Researcher: The target is the MTTase N-terminal domain of ribosomal protein uS12 methylthiotransferase RimO from Alkaliphilus oremlandii: MNVGFISLGCSKNLVVTEEIIGLFKSNHFNIVNKKEDAEIIVINTCGFIESAKQEAINTILEMAKLKNNKCKYLIVAGCLVQRYKKELEKAIPEVDLFISISEYKQIWKEIENLLD

The starting antibody Fv, with VH and VL each numbered sequentially, is: VH: DVQLQESGPSLVKPSQTLSLTCSVTGDSIDIVAQSWIRKFPGNRLEYMGYVRFRGKTYYNPSLKSRISITRDTSKNQYYLDLNSVTTEDTATYYCANGIGDYWGQGTLVTVSA VL: DIVLTQSPATLSVTPGNSVSLSCRASQSVSDSLHWYQQKSHESPRLLIKYASTRASGIPSRFRGRGRGTRFRLSINSVETEDFGMYFCQQSRSDPLTFGGGTKLEIK

Predicted structure:
């Protein structure tokens, strides 16, 4: 299965994203750059300032459009989810999993359960 | 400190089922893919299949009707069953995890009448 | 199935010299190409993952490069411990496949 990643915001999000990518690779998933080719899209968000919040929301909405094509699973994690999970769940039902936890082993466990 | 070790018979008769166990220590088999790979006489390697998280399996189509890979996470073991073996299945069998970060020592299985 | 063609089949080298091993894929594997070493009576050992990343504990004299269909493994200043079989393997498409191997032997 093809997996696409978007890491928004800080260097901490990049480290977590790289660890999750490694786990996908070690389970024989293919990482793709072109999000239109991804069956799984993972967005790791930041929302500390208003411009980052808007960028994250816009990115989620853009990726949600891909659920009409190859994308089977849209996953959103990070600090935006920590603050706005319930609102995001109502507003963007195309997202299959909102993860409010920031530790990568816990994020991976949520992803494993979704992909069951 | 991850270790894998194959166990099972070294001699199997044609038409029988070859059954092998991979015992894993130092990490959980429930994290990365767990594989079976074999090496034929003449140094040819074949990727037989793997099992990943939640028990999802993939089998090489050349073996799909004969192969089964299963696991027991409580024992941290996974298994190979290869049905209806012939002398062409004589090989050294390896278990490995992930993209091959760790391998067992290999076990030679001879299929002979 | 993706066929990986390794060349040469055998490579004879004097220790201290450098060599390059080739792996060609029948279709693009992107960077999902890995290199293993296997010495006599030993298990395979991962050398290079994802075309160019050395696995843990692998000496810097091993270097991988390539993308798509053409890949190379370079060994700079071959040491006596490097003799043995070398295999490429792709993880882009099921079934996962190995190349036929290159035997590195002392000249």
């Amino acid at each position: 299965m093809n997996v696409g990643f978007i890491s928004l915001g800080c260097s901490k999000n990049l480290v977590v994203t790289e660890e999750i990518i490694g786990l996908f690779k070690s389970n024989h998933f293919n990482i793709v750059n072109k999000k239109e080719d991804a069956e799984i899209i993972v967005i790791n968000t930041c929302g500390f300032i208003e411009s980052a919040k808007q960028e994250a929301i816009n990115t989620i909405l853009e990726m949600a459009k891909l659920k009409n094509n190859k994308c089977k699973y849209l996953i959103v994690a990070g600090c935006l989810v920590q603050r706005y999970k319930k609102e995001l769940e109502k507003a963007i039902p195309e997202v299959d999993l909102f993860i409010s936890i920031s530790e990568y082993k816990q994020i991976w466990k949520e992803i494993e359960n979704l992909l069951d | 400190d991850v270790q894998l070790q194959e166990s099972g018979p070294s001699l199997v008769k044609p038409s029988q089922t070859l059954s092998l166990t991979c015992s894993v220590t130092g990490d959980s088999i429930d994290i990365v893919a767990q594989s079976w790979i074999r090496k034929f006489p003449g140094n040819r390697l074949e990727y037989m299949g793997y099992v990943r998280f939640r028990g999802k399996t993939y089998y090489n189509p050349s073996l799909k009707s004969r192969i089964s890979i299963t696991r027991d996470t409580s024992k941290n073991q996974y298994y190979l069953d290869l049905n209806s073996v012939t002398t062409e299945d004589t090989a050294t069998y390896y278990c490995a995890n992930g993209i091959g970060d760790y391998w067992g020592q290999g076990t030679l299985v001879t299929v002979s009448a | 199935d993706i066929v990986l063609t390794q060349s040469p089949a055998t490579l004879s080298v004097t220790p201290g010299n450098s060599v390059s091993l080739s792996c060609r894929a029948s279709q693009s594997v992107s960077d999902s190409l890995h290199w293993y070493q296997q010495k006599s009576h030993e298990s395979p050992r991962l050398l290079i993952k994802y075309a160019s990343t050395r696995a843990s504990g692998i000496p810097s004299r091993f270097r991988g490069r390539g993308r798509g269909t053409r890949f190379r493994l370079s060994i700079n200043s071959v040491e006596t411990e490097d003799f043995g079989m070398y295999f490429c393997q792709q993880s882009r498409s099921d079934p996962l496949t190995f190349g036929g191997g290159t035997k590195l032997e002392i000249k």

Modeller: Every structure and binding effect we discuss is computed, not measured.

Researcher: What happens with lysine in place of VH Val32 and glutamine in place of VH Tyr50?

Modeller: Predicted affinity falls sharply, so the starting design remains the current lead. Val32 rests against target Ser26, and Tyr50 against target His28. The variant cannot be placed reliably, leaving its contacts unknown, but flexible polar side chains may be poor replacements for a compact hydrophobic group and a ring.

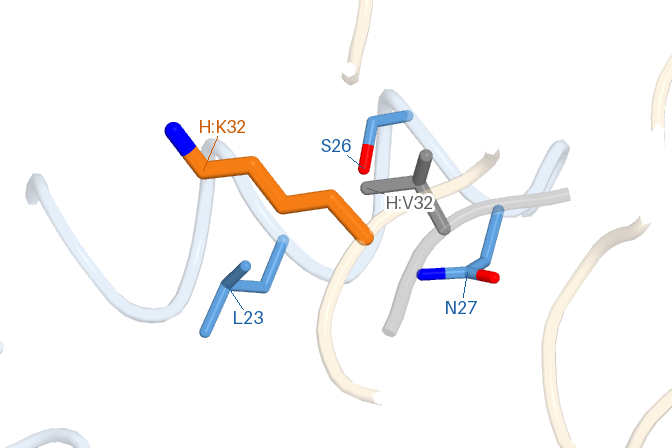
Lysine in place of VH Val32 near target Ser26, with the old side chain gray, the new one orange and target residues blue. The close-ups each come from a single predicted structure, whose polar contacts are dashed; the text counts only contacts that most of the models share.

Researcher: How about glycine in place of VH Ala33 and lysine in place of VH Arg52?

Modeller: That design is far less likely to bind, by the model. The Ala33 backbone hydrogen-bonds to target Ser26 and Asn27, while Arg52 lies against target Asn27 and Phe29. No dependable complex emerges afterward. Glycine might loosen that backbone, and lysine keeps the charge but lacks arginine's flat guanidinium group.

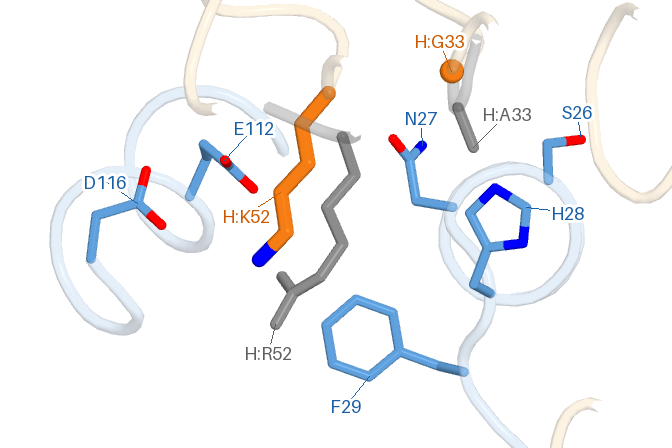
Glycine in place of VH Ala33 and lysine in place of VH Arg52, with target Ser26, Asn27 and Phe29.

Researcher: And aspartate in place of VH Gly98, with valine in place of VL Tyr50?

Modeller: Computed binding goes down steeply. Gly98 only grazes target Ser26 and His28, whereas VL Tyr50 leans on target Lys25 and hydrogen-bonds to its backbone. The new arrangement is uncertain, but valine's side chain cannot hydrogen-bond, and aspartate may not fit where glycine does.

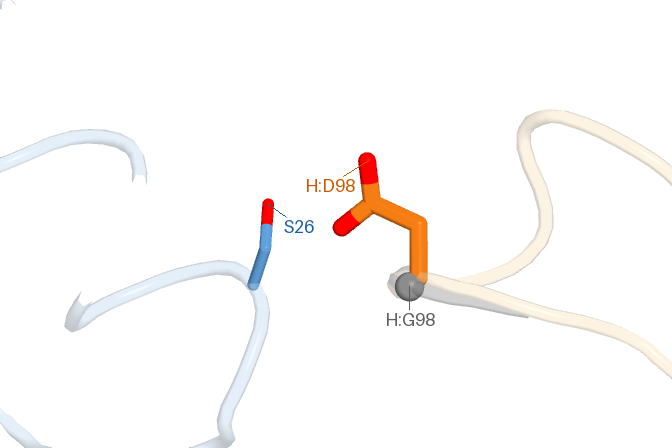
Aspartate in place of VH Gly98, overlaid on the earlier pose near target Ser26.

Researcher: What does tyrosine in place of VH Asp30 do, alongside histidine in place of VL Arg92?

Modeller: The pair is predicted to destabilize the complex greatly. Asp30 forms a salt bridge with target Lys109, and Arg92 meets target Asn30 through packing and a backbone hydrogen bond. Disturbing either could matter, though there is no trustworthy new structure to show which.

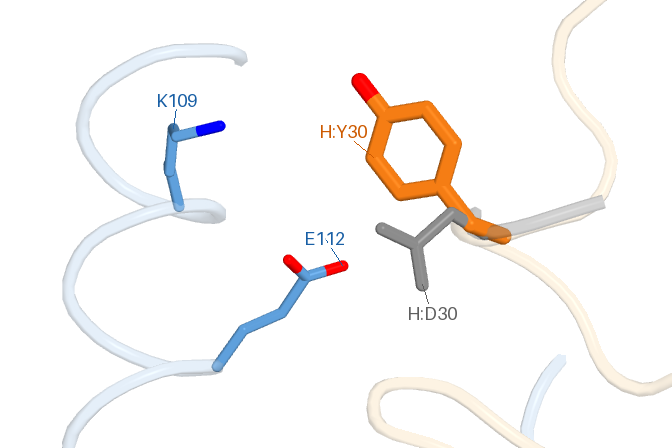
Tyrosine in place of VH Asp30, with target Lys109 and Glu112.

Researcher: What about arginine in place of VH Phe53 and asparagine in place of VL Ser91?

Modeller: Predicted affinity rises, and this design becomes the current lead. Phe53 contacts target Asn27, Phe29, Trp108, Glu112 and Leu115. Arginine instead lies along target Lys109 and Glu112, forming a salt bridge with Glu112 and a hydrogen bond to Asn113. Where Ser91 merely brushes target His28 and Asn30, asparagine sits against His28 and hydrogen-bonds to it.

Elsewhere, VH Ile31 gains packing against target Leu23, Lys105 and Lys109, while VH Asp30 loses its salt bridge. Better polar pairing plausibly helps, but neither substitution can take the credit alone.

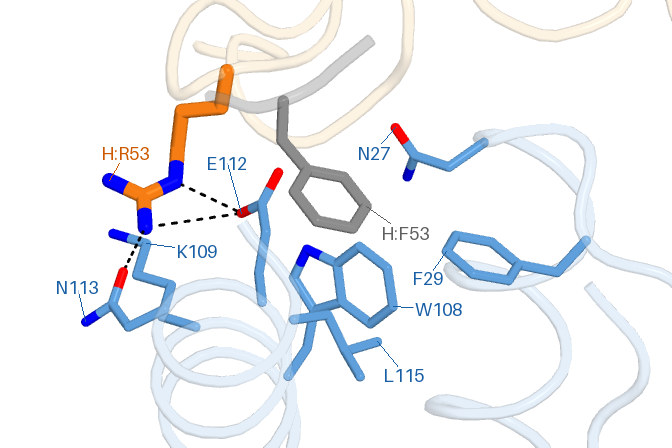
Arginine in place of VH Phe53, with target Phe29, Lys109, Glu112 and Asn113.

Researcher: From that lead, what follows from methionine in place of VH Ile99 and arginine in place of VL Asn91?

Modeller: It is expected to be a much weaker binder. Ile99 has only glancing contact with target Lys25 and His28, while Asn91 hydrogen-bonds to His28. The replacements' contacts are unresolved, but arginine may be too long for the space asparagine fills.

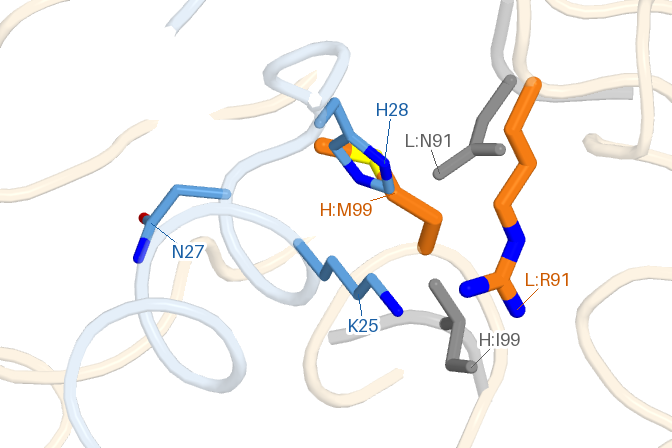
Arginine in place of VL Asn91 and methionine in place of VH Ile99, overlaid on the earlier pose near target Lys25 and His28.

Researcher: And lysine in place of VH Tyr50, with histidine in place of VL Asn91?

Modeller: Computed binding goes far down. Both original residues touch target His28, so this changes two of its neighbours at once. I suspect the fit around that ring suffers, although the model offers no reliable geometry for the variant.

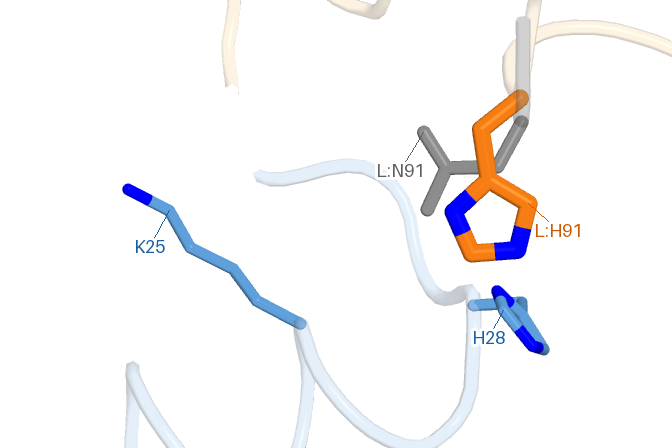
Histidine in place of VL Asn91, overlaid on the earlier pose near target Lys25 and His28.

Researcher: How does tyrosine in place of both VH Arg54 and VL Asn91 fare?

Modeller: By the model, it is much less likely to bind. Arg54 reaches target Glu112, Asn113 and Asp116, hydrogen-bonding to Asn113. With no clear new pose, I can only infer that losing a positive charge beside those acids hurts, or that a ring at VL 91 crowds target His28.

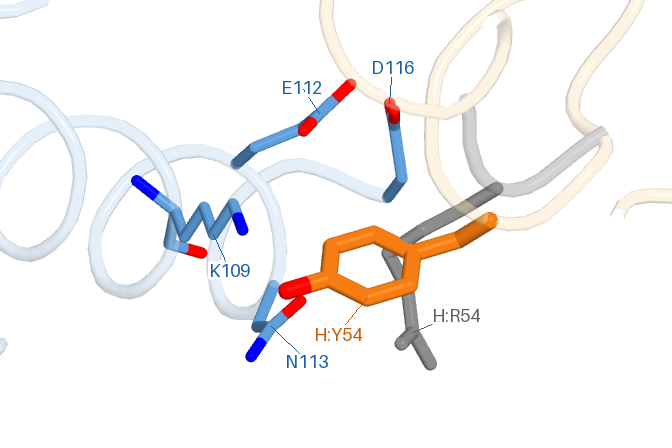
Tyrosine in place of VH Arg54, overlaid on the earlier pose near target Glu112, Asn113 and Asp116.

Researcher: What about histidine in place of VH Tyr50 and serine in place of VH Arg52?

Modeller: Predicted affinity falls a long way. In the current lead, Tyr50 flanks target His28, and Arg52 has a salt bridge to target Asp116 besides touching Asn27 and Phe29. The variant's placement is unclear, but serine lacks arginine's reach and charge, and histidine offers a smaller ring than tyrosine.

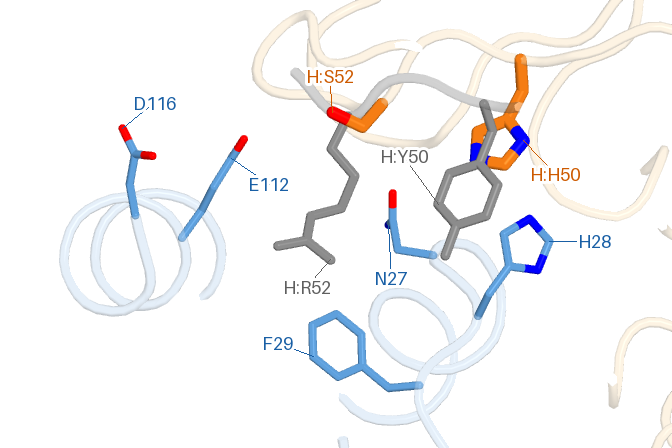
Serine in place of VH Arg52 and histidine in place of VH Tyr50, with target Asn27, His28, Phe29 and Asp116.

Researcher: And proline in place of VH Val32, with lysine in place of VH Arg54?

Modeller: Computed binding goes up, and both pass into the current lead. Proline keeps valine's contact with target Ser26. Lysine, like arginine, lies against target Glu112 and Asp116 and hydrogen-bonds to Asn113.

Nearby, VH Arg52 trades packing against target Asn27 for a hydrogen bond to its backbone. Hydrogen bonds from the VH Ile31 backbone to target Trp108 and from VH Arg53 to target Asn113 disappear. These contacts do not clearly explain the gain. Proline may stiffen CDR-H1 while lysine preserves the charge.

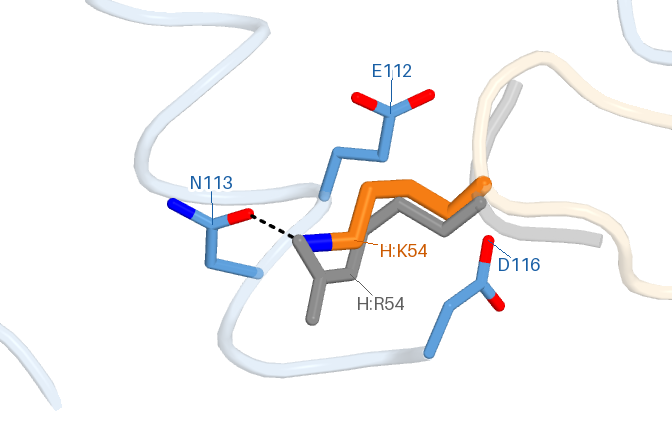
Lysine in place of VH Arg54, with target Glu112, Asn113 and Asp116.

Researcher: What happens with isoleucine in place of VL Tyr50 and tyrosine in place of VL Arg92?

Modeller: Together they are predicted to destabilize the complex severely. The original residues hydrogen-bond to target Lys25 and Asn30 respectively, and what replaces those contacts is unknown. Isoleucine, like valine earlier, has neither tyrosine's ring nor its hydroxyl, and a ring at VL 92 may sit badly against Asn30.

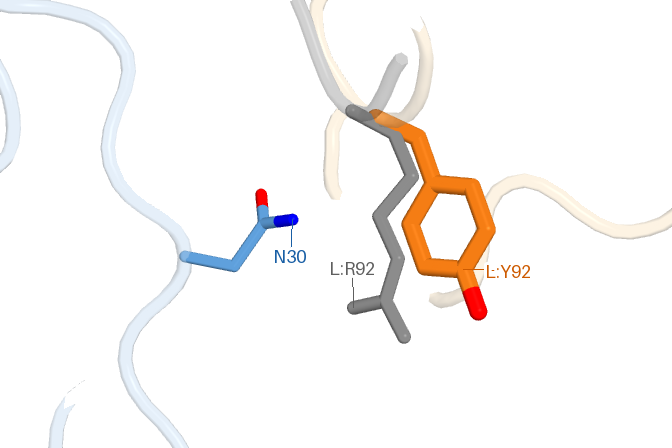
Tyrosine in place of VL Arg92, overlaid on the earlier pose near target Asn30.

Researcher: How about leucine in place of VH Ile31 and asparagine in place of VH Ile99?

Modeller: The model expects a far weaker binder. Ile31 nestles among target Leu23, Lys105, Trp108 and Lys109, with a backbone hydrogen bond to Asn27. Ile99 just skims target Lys25 and His28. Without a credible new structure, the contacts cannot say whether reshaping one side chain or making the other polar is responsible.

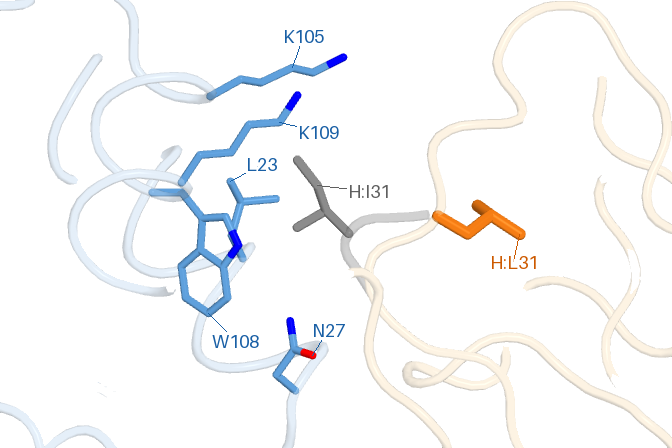
Leucine in place of VH Ile31, overlaid on the earlier pose near target Leu23, Lys105, Trp108 and Lys109.

Researcher: And leucine in place of VH Ile31 with glutamate in place of VL Asp94?

Modeller: This design is expected to be a stronger binder and becomes the current lead. Leucine keeps isoleucine's packing partners and backbone hydrogen bond, and VH Ser28 gains a hydrogen bond to target Lys105. Neither acid at VL 94 makes lasting contact with the target, so the source of the gain is uncertain. Since leucine is tolerated here, the previous loss probably involves asparagine at VH 99.

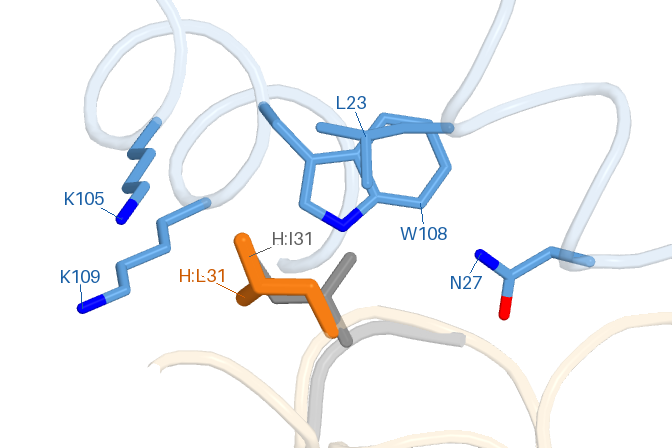
Leucine in place of VH Ile31, with target Leu23, Asn27, Lys105, Trp108 and Lys109.

Researcher: What about asparagine in place of VH Pro32 and glutamate in place of VH Arg52?

Modeller: Predicted affinity falls heavily. Pro32 touches target Ser26, while Arg52 engages target Asn27, Phe29 and Asp116. The new contacts cannot be assigned, but glutamate may repel Asp116, and asparagine gives up proline's compact nonpolar ring.

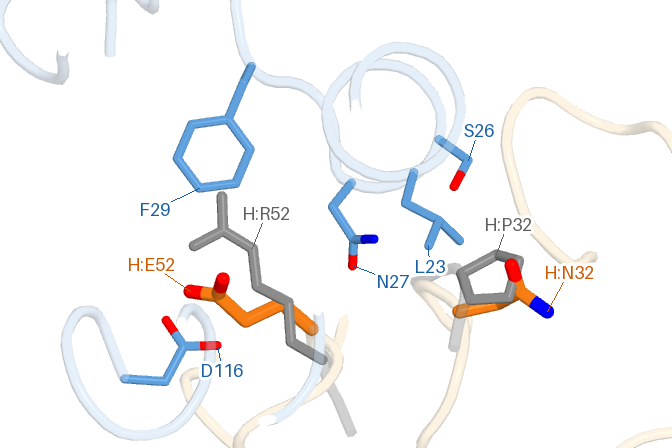
Glutamate in place of VH Arg52 and asparagine in place of VH Pro32, overlaid on the earlier pose near target Ser26, Asn27, Phe29 and Asp116.

Researcher: And threonine in place of VH Ser28, with serine in place of VL Leu96?

Modeller: Binding becomes far less likely, by the model, so the current lead stands. Ser28 hydrogen-bonds to target Lys105, and Leu96 borders target His28. Threonine retains a hydroxyl, which makes losing leucine's hydrophobic bulk the more tempting explanation, but no reliable structure confirms it.

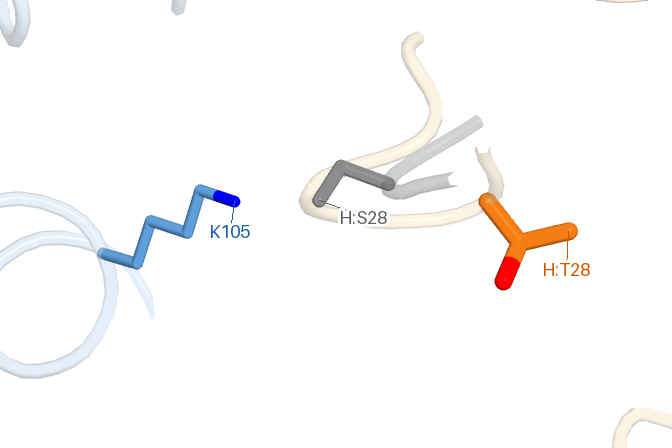
Threonine in place of VH Ser28, overlaid on the earlier pose near target Lys105.

Researcher: Which design is best overall?

Modeller: The current lead, which carries VH Leu31, Pro32, Arg53 and Lys54 with VL Asn91 and Glu94. It is expected to be a much stronger binder than the start, with moderate confidence in its predicted interface. Its sequence is: VH: DVQLQESGPSLVKPSQTLSLTCSVTGDSIDLPAQSWIRKFPGNRLEYMGYVRRKGKTYYNPSLKSRISITRDTSKNQYYLDLNSVTTEDTATYYCANGIGDYWGQGTLVTVSA VL: DIVLTQSPATLSVTPGNSVSLSCRASQSVSDSLHWYQQKSHESPRLLIKYASTRASGIPSRFRGRGRGTRFRLSINSVETEDFGMYFCQQNRSEPLTFGGGTKLEIK

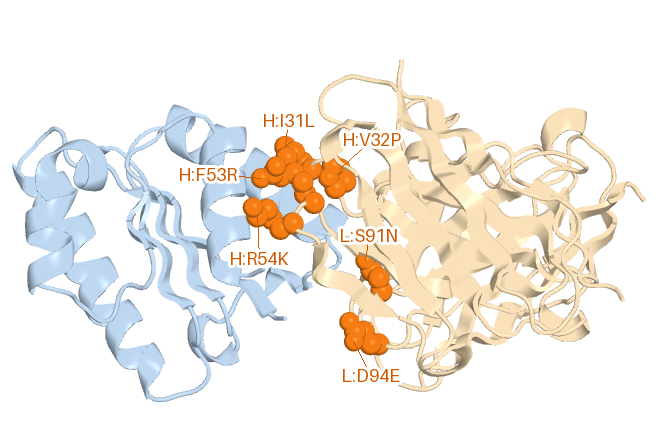
The whole final complex, with the target pale blue, the binder pale orange and side chains that differ from the start as orange spheres.

Researcher: So what does this target want from a binder?

Modeller: The predictions favor a close fit along target Lys25 to Asn30. Target His28 takes hydrogen bonds from VH Tyr47 and the small amide of VL Asn91, and packing from VH Tyr50 and VL Leu96. The VH Ala33 backbone holds target Ser26 and Asn27, while VL Tyr50 and Arg92 hold the ends of the stretch.

In CDR-H1, they favor an aliphatic residue at VH 31 against target Leu23 and Trp108, a compact nonpolar one at VH 32, and VH Ser28 within reach of target Lys105. In CDR-H2, they favor positive side chains at VH 52 to 54 facing target Glu112 and Asp116, with arginine kept at 52.

They argue against large residues at VL 91, replacing either chain's Tyr50, rings at VL 92, and assuming VH Gly98 and Ile99 are free to change because their contacts are light. All substitutions come in pairs, so each single-position preference remains an inference.